# Fitting an antibody to a winged helix-turn-helix regulator

A surface that mixes arginines and lysines with exposed hydrophobic side chains poses a chemical problem: a binder must cover the oily parts without stranding charges away from water. Our target, a winged helix-turn-helix transcriptional regulator, presents such a site to an antibody Fv.

Target sequence: MKGSSVLTNKIESEIELLQRHVQMLKAIMDNEPIGIIRLSELLDHPQHKVRYSMRILEQEGLIKPSPEGAVTTDKLKAFMEQLKVILDDLEKTVKELRTQLAKSDND

Starting Fv: VH: EVQLVQSGAEVKKPGSSVKVSCKASGYTFTSDNMHWVRQAPGQGLEWIGEIFPEEDYANYNQKFKDRATLTVDKSTSTAYMELSSLRSEDTAVYYCARDSYDIDSGTYDTIWGQGTLVTVSS VL: DIQMTQSPSSVSASVGDRVTITCKASQGINNDLAWYQQKPGKSPKLLIYAEGKRASGVPSRFSDSGSGTDFTLTISSLQPEDFATYFCQQFGLFTFTFGGGTKVEIK

In silico complex, binder last:
Amino acid sequence: MKGSSVLTNKIESEIELLQRHVQMLKAIMDNEPIGIIRLSELLDHPQHKVRYSMRILEQEGLIKPSPEGAVTTDKLKAFMEQLKVILDDLEKTVKELRTQLAKSDND
Amino acid sequence: EVQLVQSGAEVKKPGSSVKVSCKASGYTFTSDNMHWVRQAPGQGLEWIGEIFPEEDYANYNQKFKDRATLTVDKSTSTAYMELSSLRSEDTAVYYCARDSYDIDSGTYDTIWGQGTLVTVSS
Amino acid sequence: DIQMTQSPSSVSASVGDRVTITCKASQGINNDLAWYQQKPGKSPKLLIYAEGKRASGVPSRFSDSGSGTDFTLTISSLQPEDFATYFCQQFGLFTFTFGGGTKVEIK
Repeated sequence: MKGSSVLTNKIESEIELLQRHVQMLKAIMDNEPIGIIRLSELLDHPQHKVRYSMRILEQEGLIKPSPEGAVTTDKLKAFMEQLKVILDDLEKTVKELRTQLAKSDND
Repeated sequence: EVQLVQSGAEVKKPGSSVKVSCKASGYTFTSDNMHWVRQAPGQGLEWIGEIFPEEDYANYNQKFKDRATLTVDKSTSTAYMELSSLRSEDTAVYYCARDSYDIDSGTYDTIWGQGTLVTVSS
Repeated sequence: DIQMTQSPSSVSASVGDRVTITCKASQGINNDLAWYQQKPGKSPKLLIYAEGKRASGVPSRFSDSGSGTDFTLTISSLQPEDFATYFCQQFGLFTFTFGGGTKVEIK
């Protein structure tokens, strides 16, 4: 991780990680039950990156193991609804920031 | 050159703990995960767990979850495996191993440390 | 837990022979399987991963096949340097399990 001198580095990292987790979750939803090789191929990601995301999703209770691969759980629907609310709030914040930047340019 | 250099052999008594180190060099330590695997004399390989250094997150074999602790020190590029409440059946060579993915060639490989013999005897 | 059962436990063969090693999973593993070579006193070395992909520098005489629960490593023409113990490994999303190993001895 770079030092605190770059204001956006940490937020960019966390958004990229969230995108990977959501991408992974949707791939599982569409293809469950599914294993690590197939997920790695579908998403064009190294297997260890896939494993990390899968562990986080399991820790959150969103997926679980089965003999034929990973499957989603009944917590998925509530999580996706909550995520949409969070994303709506982030979009609003991003729009506000862009407006602030535009005002500074006009000043 | 990528290298994983492990700490030296240890002799321990039942009930004690051991901490094995694995110093990495020749690559960006946080870009790959680190596995820990053991091999008892005359037996096969047994996965203990893995740690993702960038995320500082460890994933354990359920058999070891209550006794094993995987950590990293990013400043020294060193991974650690600690195993507590040792028993004679914990006598084994303990390996660290790094997954290696070459983006340019698209090839996958693993790089292993030299192994650390831990002997547990009364 | 997924158990991996290898057979045979050992095989004696001559240079030039075709050697076949099998590995059975206790349940389906979606072809998430790797093969390792280990020589006496040395660390294991990855041979094959992800449905027949050879690791860097591994000769083409090493290949694998199989699906579901039954997998095979083949050495098409045994060489003197292939004297070693071979292990299969399932690498699922959540756990890793190794087979018990197959010792290949040169006659």

Every structure and outcome here is computed, so treat each as a plausible guess rather than a measurement. Binder residues carry HC (heavy chain) or LC (light chain), numbered sequentially along each chain; unprefixed residues belong to the target. Each step makes one substitution in the parent, the best design so far.

## The light chain loops and CDR-H3

Q: Is LC D32E a neutral change as far as predicted binding goes?

A: No, it is beneficial, and this variant becomes the parent. In CDR-L1, aspartate rests against I37. Glutamate, one methylene longer, also reaches G35 and I36 and hydrogen-bonds to the I36 backbone, so reach probably explains the gain. Elsewhere, HC E55 gains a salt bridge to K49 and LC F94 leaves M54.

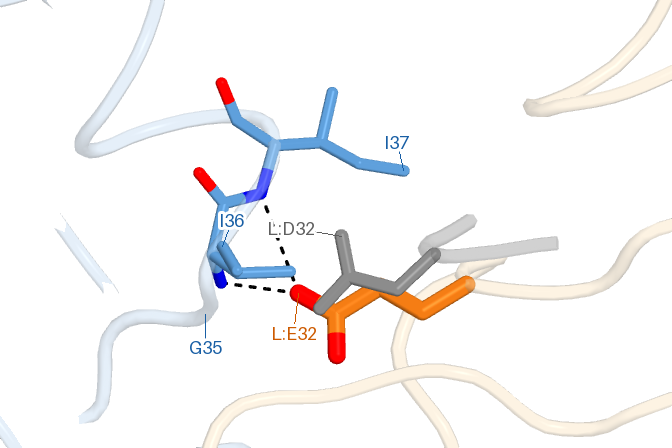
LC D32E beside G35, I36 and I37, with the old side chain gray, the new orange and target residues blue. Dashes in these pictures mark polar contacts in a single prediction; the text follows the consensus of the predictions, so the two can differ.

Q: Does LC A50V leave the predicted affinity intact?

A: Yes, and the parent stays. This CDR-L2 alanine touches I37, whereas the bulkier valine finds no lasting partner. A salt bridge from LC K53 to E41 also goes, suggesting that these contacts are dispensable.

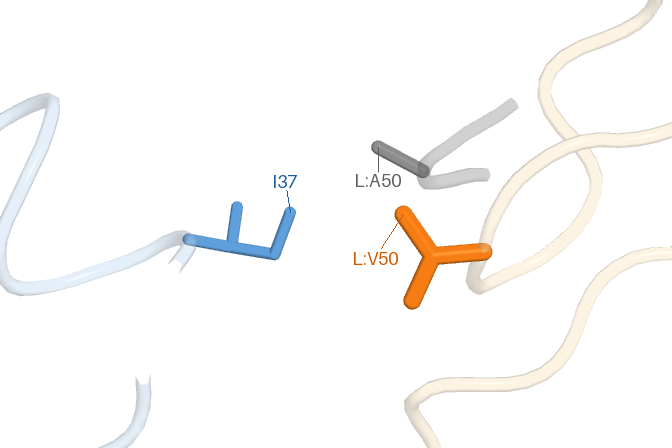
LC A50V beside I37.

Q: In modelled binding, is HC G106D an improvement or a regression?

A: Neither, so glycine stays. Neither residue holds a contact with the target from this CDR-H3 position, which may be why the added charge is tolerated.

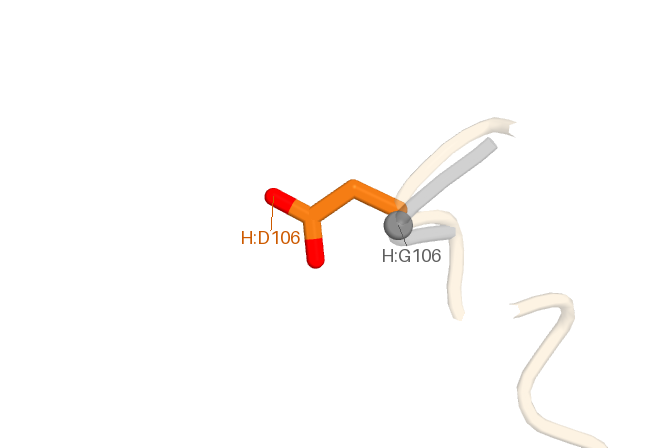
HC G106D, with no target residue near enough to draw.

Q: Is LC F94N predicted to be neutral for binding?

A: Yes, and it is not kept. The CDR-L3 phenylalanine lies against E58, P65 and A70, its backbone hydrogen-bonding to R55. Asparagine instead hydrogen-bonds to R55 and E58. LC L93 moves from I36 to E58 and P65, perhaps covering for the ring, while LC E32 and LC F91 lose packing around I36 and I37.

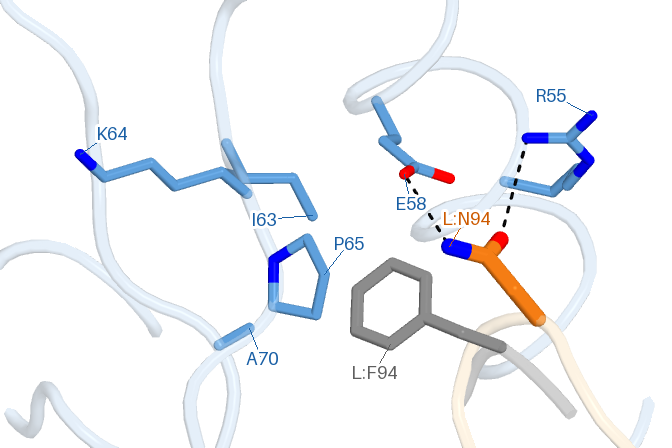
LC F94N among R55, E58, P65 and A70.

## CDR-H2 and CDR-H1

Q: Does the expected affinity survive HC Y57F unchanged?

A: Essentially yes, so the parent stands. This CDR-H2 tyrosine leans on Y52 and R55 and hydrogen-bonds to Q59. Phenylalanine lacks the hydroxyl but lies against Y52, R55, I56 and Q59, so the ring appears sufficient. HC D99 loses its salt bridge to R51 without evident cost.

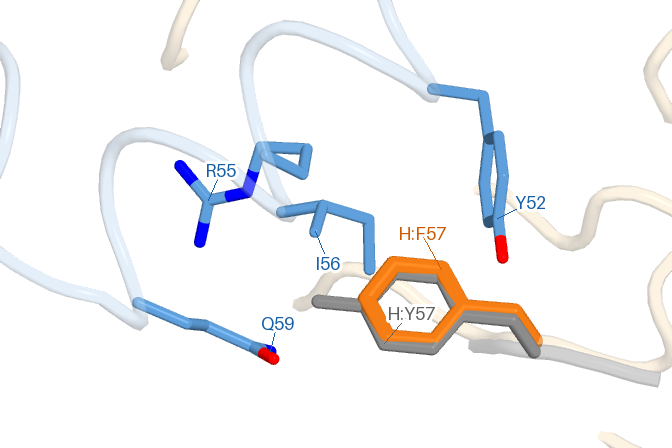
HC Y57F with Y52, R55, I56 and Q59.

Q: Does HC F52T move predicted binding forward or backward?

A: Backward, so phenylalanine stays. Its ring extends from CDR-H2 to H48, R51 and Y52, while the small threonine makes no persistent contact. Salt bridges from HC E50 to R51 and HC E55 to K49 also vanish. The ring plausibly both fills space and steadies its neighbours.

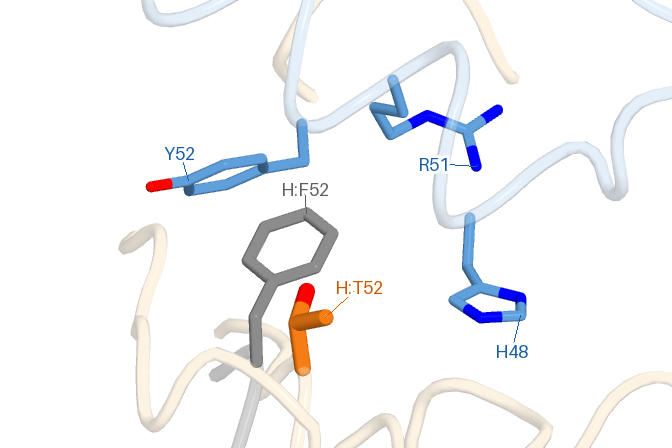
HC F52T with H48, R51 and Y52.

Q: As far as computed binding goes, is HC D32G neutral?

A: No, it is beneficial and is carried forward. Both residues only graze H48 from CDR-H1, so the contacts do not explain the gain. Glycine's backbone freedom or the removal of a charge might contribute.

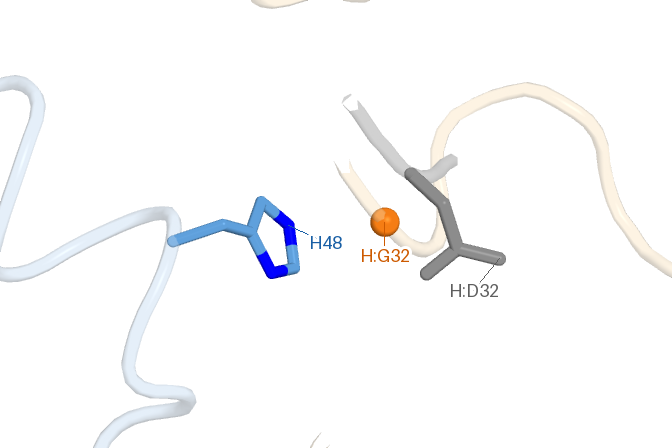
HC D32G near H48.

Q: Does HC S31D leave the modelled affinity where it is?

A: Yes, and serine is retained. This CDR-H1 position hydrogen-bonds to H48 through its backbone before and after, which presumably makes the side chain less important.

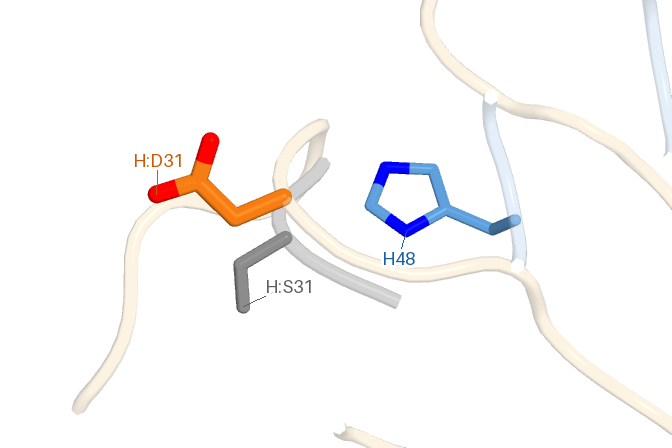
HC S31D near H48.

Q: For predicted binding, is HC F52L an advance or a setback?

A: A setback, and it is dropped. In this parent the ring contacts R51 and Y52. Leucine touches H48 and Y52 but misses R51. Elsewhere, HC E55 settles against K49 and HC I103 leaves P46. Taken with the threonine step, this suggests that hydrophobicity alone cannot replace a flat aromatic face beside the arginine.

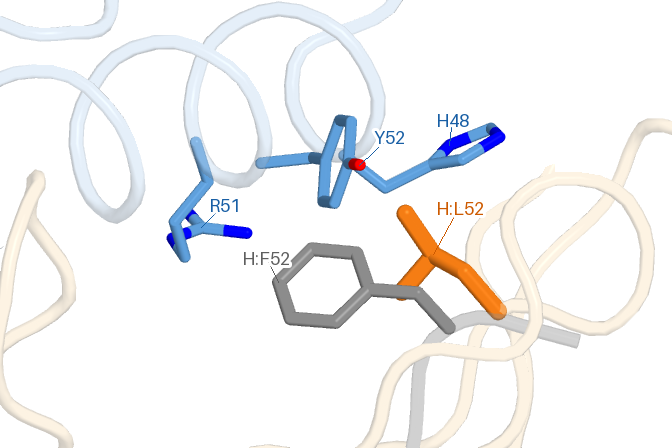
HC F52L with H48, R51 and Y52.

## Where CDR-H3 and CDR-H2 meet the target helix

Q: Is HC Y101D expected to be a neutral change for binding?

A: Yes, so the parent is unchanged. The CDR-H3 tyrosine rests on Q47, whereas aspartate touches P46 and hydrogen-bonds to the Q47 backbone. The polar contact may offset the lost ring.

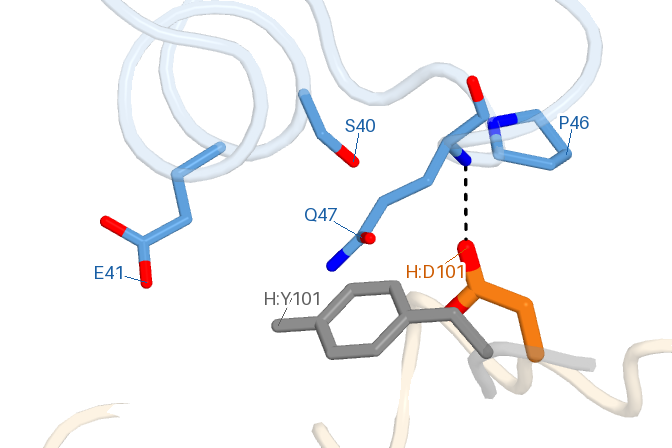
HC Y101D near S40, E41, P46 and Q47.

Q: Is the predicted affinity intact after HC E54Q?

A: Yes, though the substitution is not adopted. The CDR-H2 glutamate forms a salt bridge with K49, which neutral glutamine merely brushes. HC E55 also loses its bridge to K49, HC I103 leaves D44 and H45, and LC N30 gains a hydrogen bond to the E68 backbone. Pairing with K49 seems to add little, as is common for exposed charges.

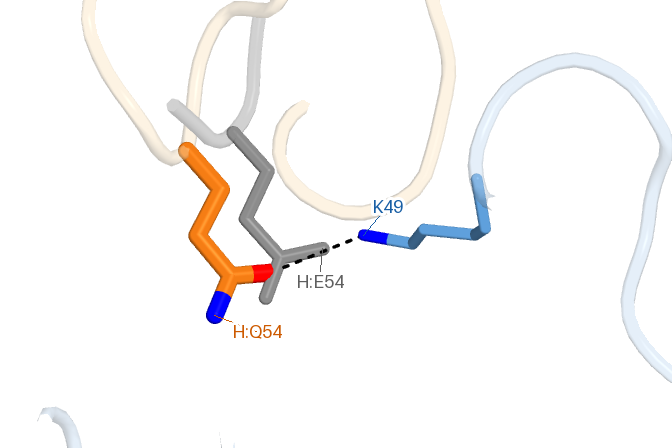
HC E54Q beside K49.

Q: In computed binding, does HC E55I improve on the parent or fall behind?

A: It falls behind and is discarded. This CDR-H2 glutamate forms salt bridges with R20 and K49 while touching Y52; isoleucine keeps only Y52. HC Y57 slips off Y52, and HC I103 off D44 and H45. New contacts from HC S31 to K49, HC D99 to H48 and LC A50 to I37 evidently fail to compensate. Since the K49 bridge looks expendable in the previous step, the cost may come from losing R20 or placing an oily group among charges.

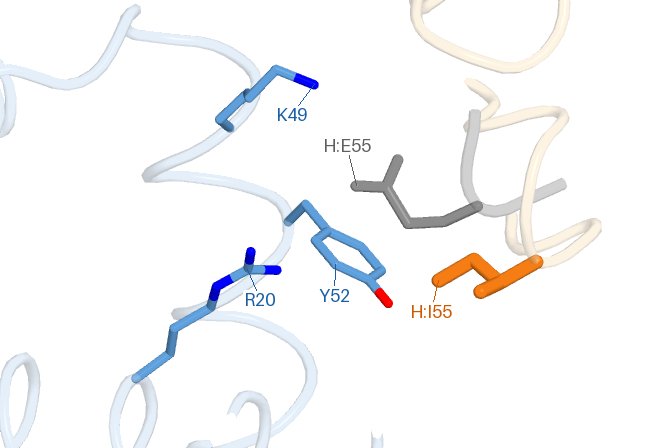
HC E55I with R20, K49 and Y52.

Q: Is HC Y57R neutral for modelled binding?

A: No, it is detrimental, and tyrosine stays. Arginine preserves contact with Y52 and I56 and the hydrogen bond to Q59, but loses the ring's packing against R55 and Q59. Its positive charge may also repel R55.

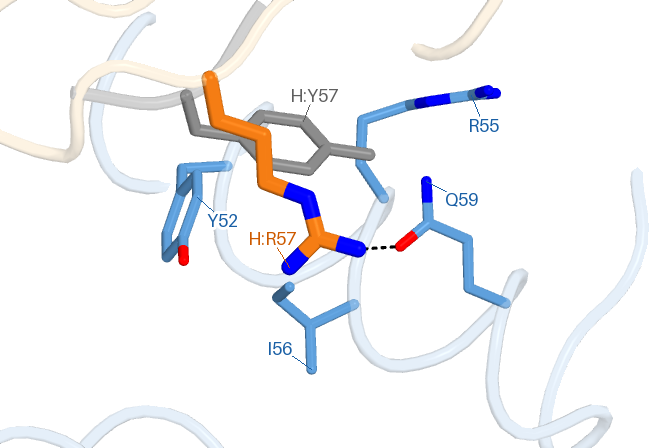
HC Y57R with Y52, R55, I56 and Q59.

Q: Does HC Y57L preserve the expected affinity?

A: No, predicted affinity drops, so the parent stands. Leucine still touches Y52 and R55 but loses I56 and Q59. Elsewhere, LC L93 gains L39 and HC I103 leaves P46. With phenylalanine tolerated and both arginine and leucine worse, the aromatic ring is the likeliest requirement.

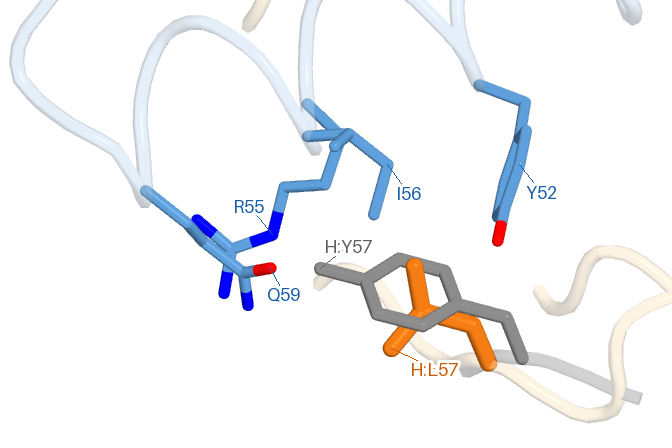
HC Y57L with Y52, R55, I56 and Q59.

Q: In predicted binding, is HC Y101H an improvement or a regression?

A: An improvement, and it becomes the parent. Histidine keeps tyrosine's contact with Q47 and adds hydrogen bonds to S40 and the Q47 backbone. A compact polar ring may combine what tyrosine and aspartate offer separately. The light chain adjusts too: LC Y49 meets Q47, LC N30 forms a backbone hydrogen bond with P67, and LC L93 shifts from G35 and I36 to P65.

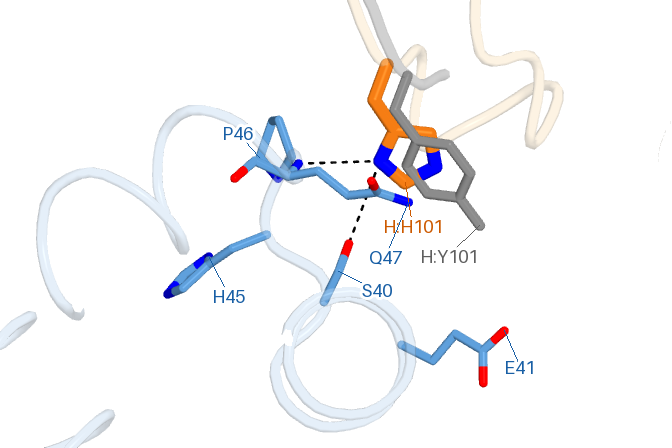
HC Y101H near S40, H45, P46 and Q47.

Q: Is HC I103L a neutral substitution for computed binding?

A: Yes, so isoleucine remains. Either isomer lies against D44, H45 and P46 from CDR-H3, suggesting that this patch is indifferent to where the side chain branches.

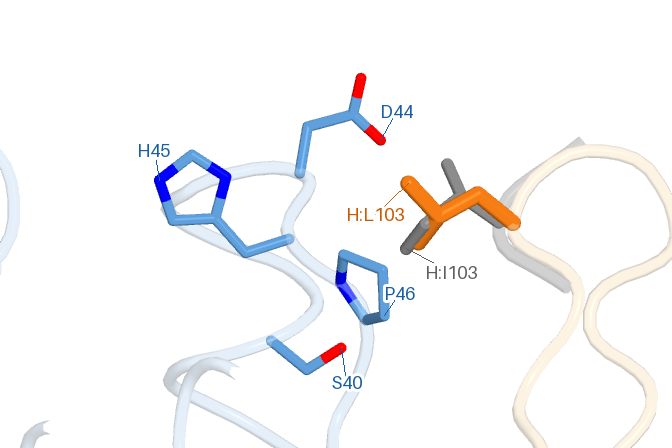
HC I103L near S40, D44, H45 and P46.

## The whole interface

The best design carries LC D32E, HC D32G and HC Y101H. Its predicted binding is far better than that of the starting Fv, with moderate confidence in the modelled interface.

Final Fv: VH: EVQLVQSGAEVKKPGSSVKVSCKASGYTFTSGNMHWVRQAPGQGLEWIGEIFPEEDYANYNQKFKDRATLTVDKSTSTAYMELSSLRSEDTAVYYCARDSHDIDSGTYDTIWGQGTLVTVSS VL: DIQMTQSPSSVSASVGDRVTITCKASQGINNELAWYQQKPGKSPKLLIYAEGKRASGVPSRFSDSGSGTDFTLTISSLQPEDFATYFCQQFGLFTFTFGGGTKVEIK

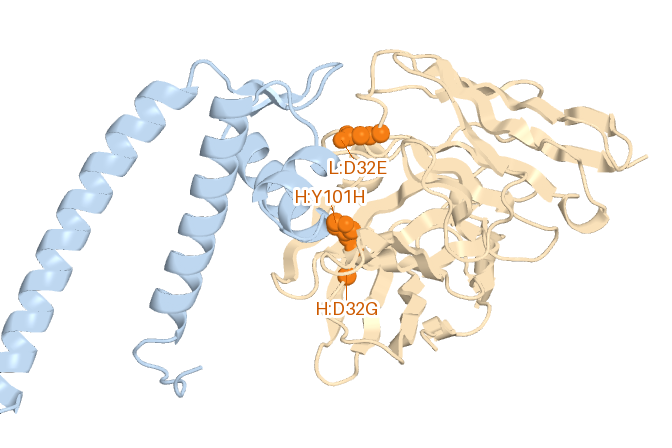
The final complex, with the target pale blue, the binder pale orange and side chains that differ from the start as orange spheres.

The predictions favor aromatic rings at HC 52 and HC 57, lying along the target helix from R51 to Q59. They also favor glutamate at HC 55 near the basic residues, glutamate at LC 32 to reach the backbone around I36, histidine at HC 101 beside S40 and Q47, and, for unclear reasons, glycine at HC 32. HC E50 and HC D99 pair with R51, although no step tests them directly.

HC 31, 54, 103 and 106 and LC 50 and 94 tolerate the substitutions tried. The changes to avoid, by these predictions, are trading the rings at HC 52 or HC 57 for nonaromatic side chains and making HC 55 hydrophobic.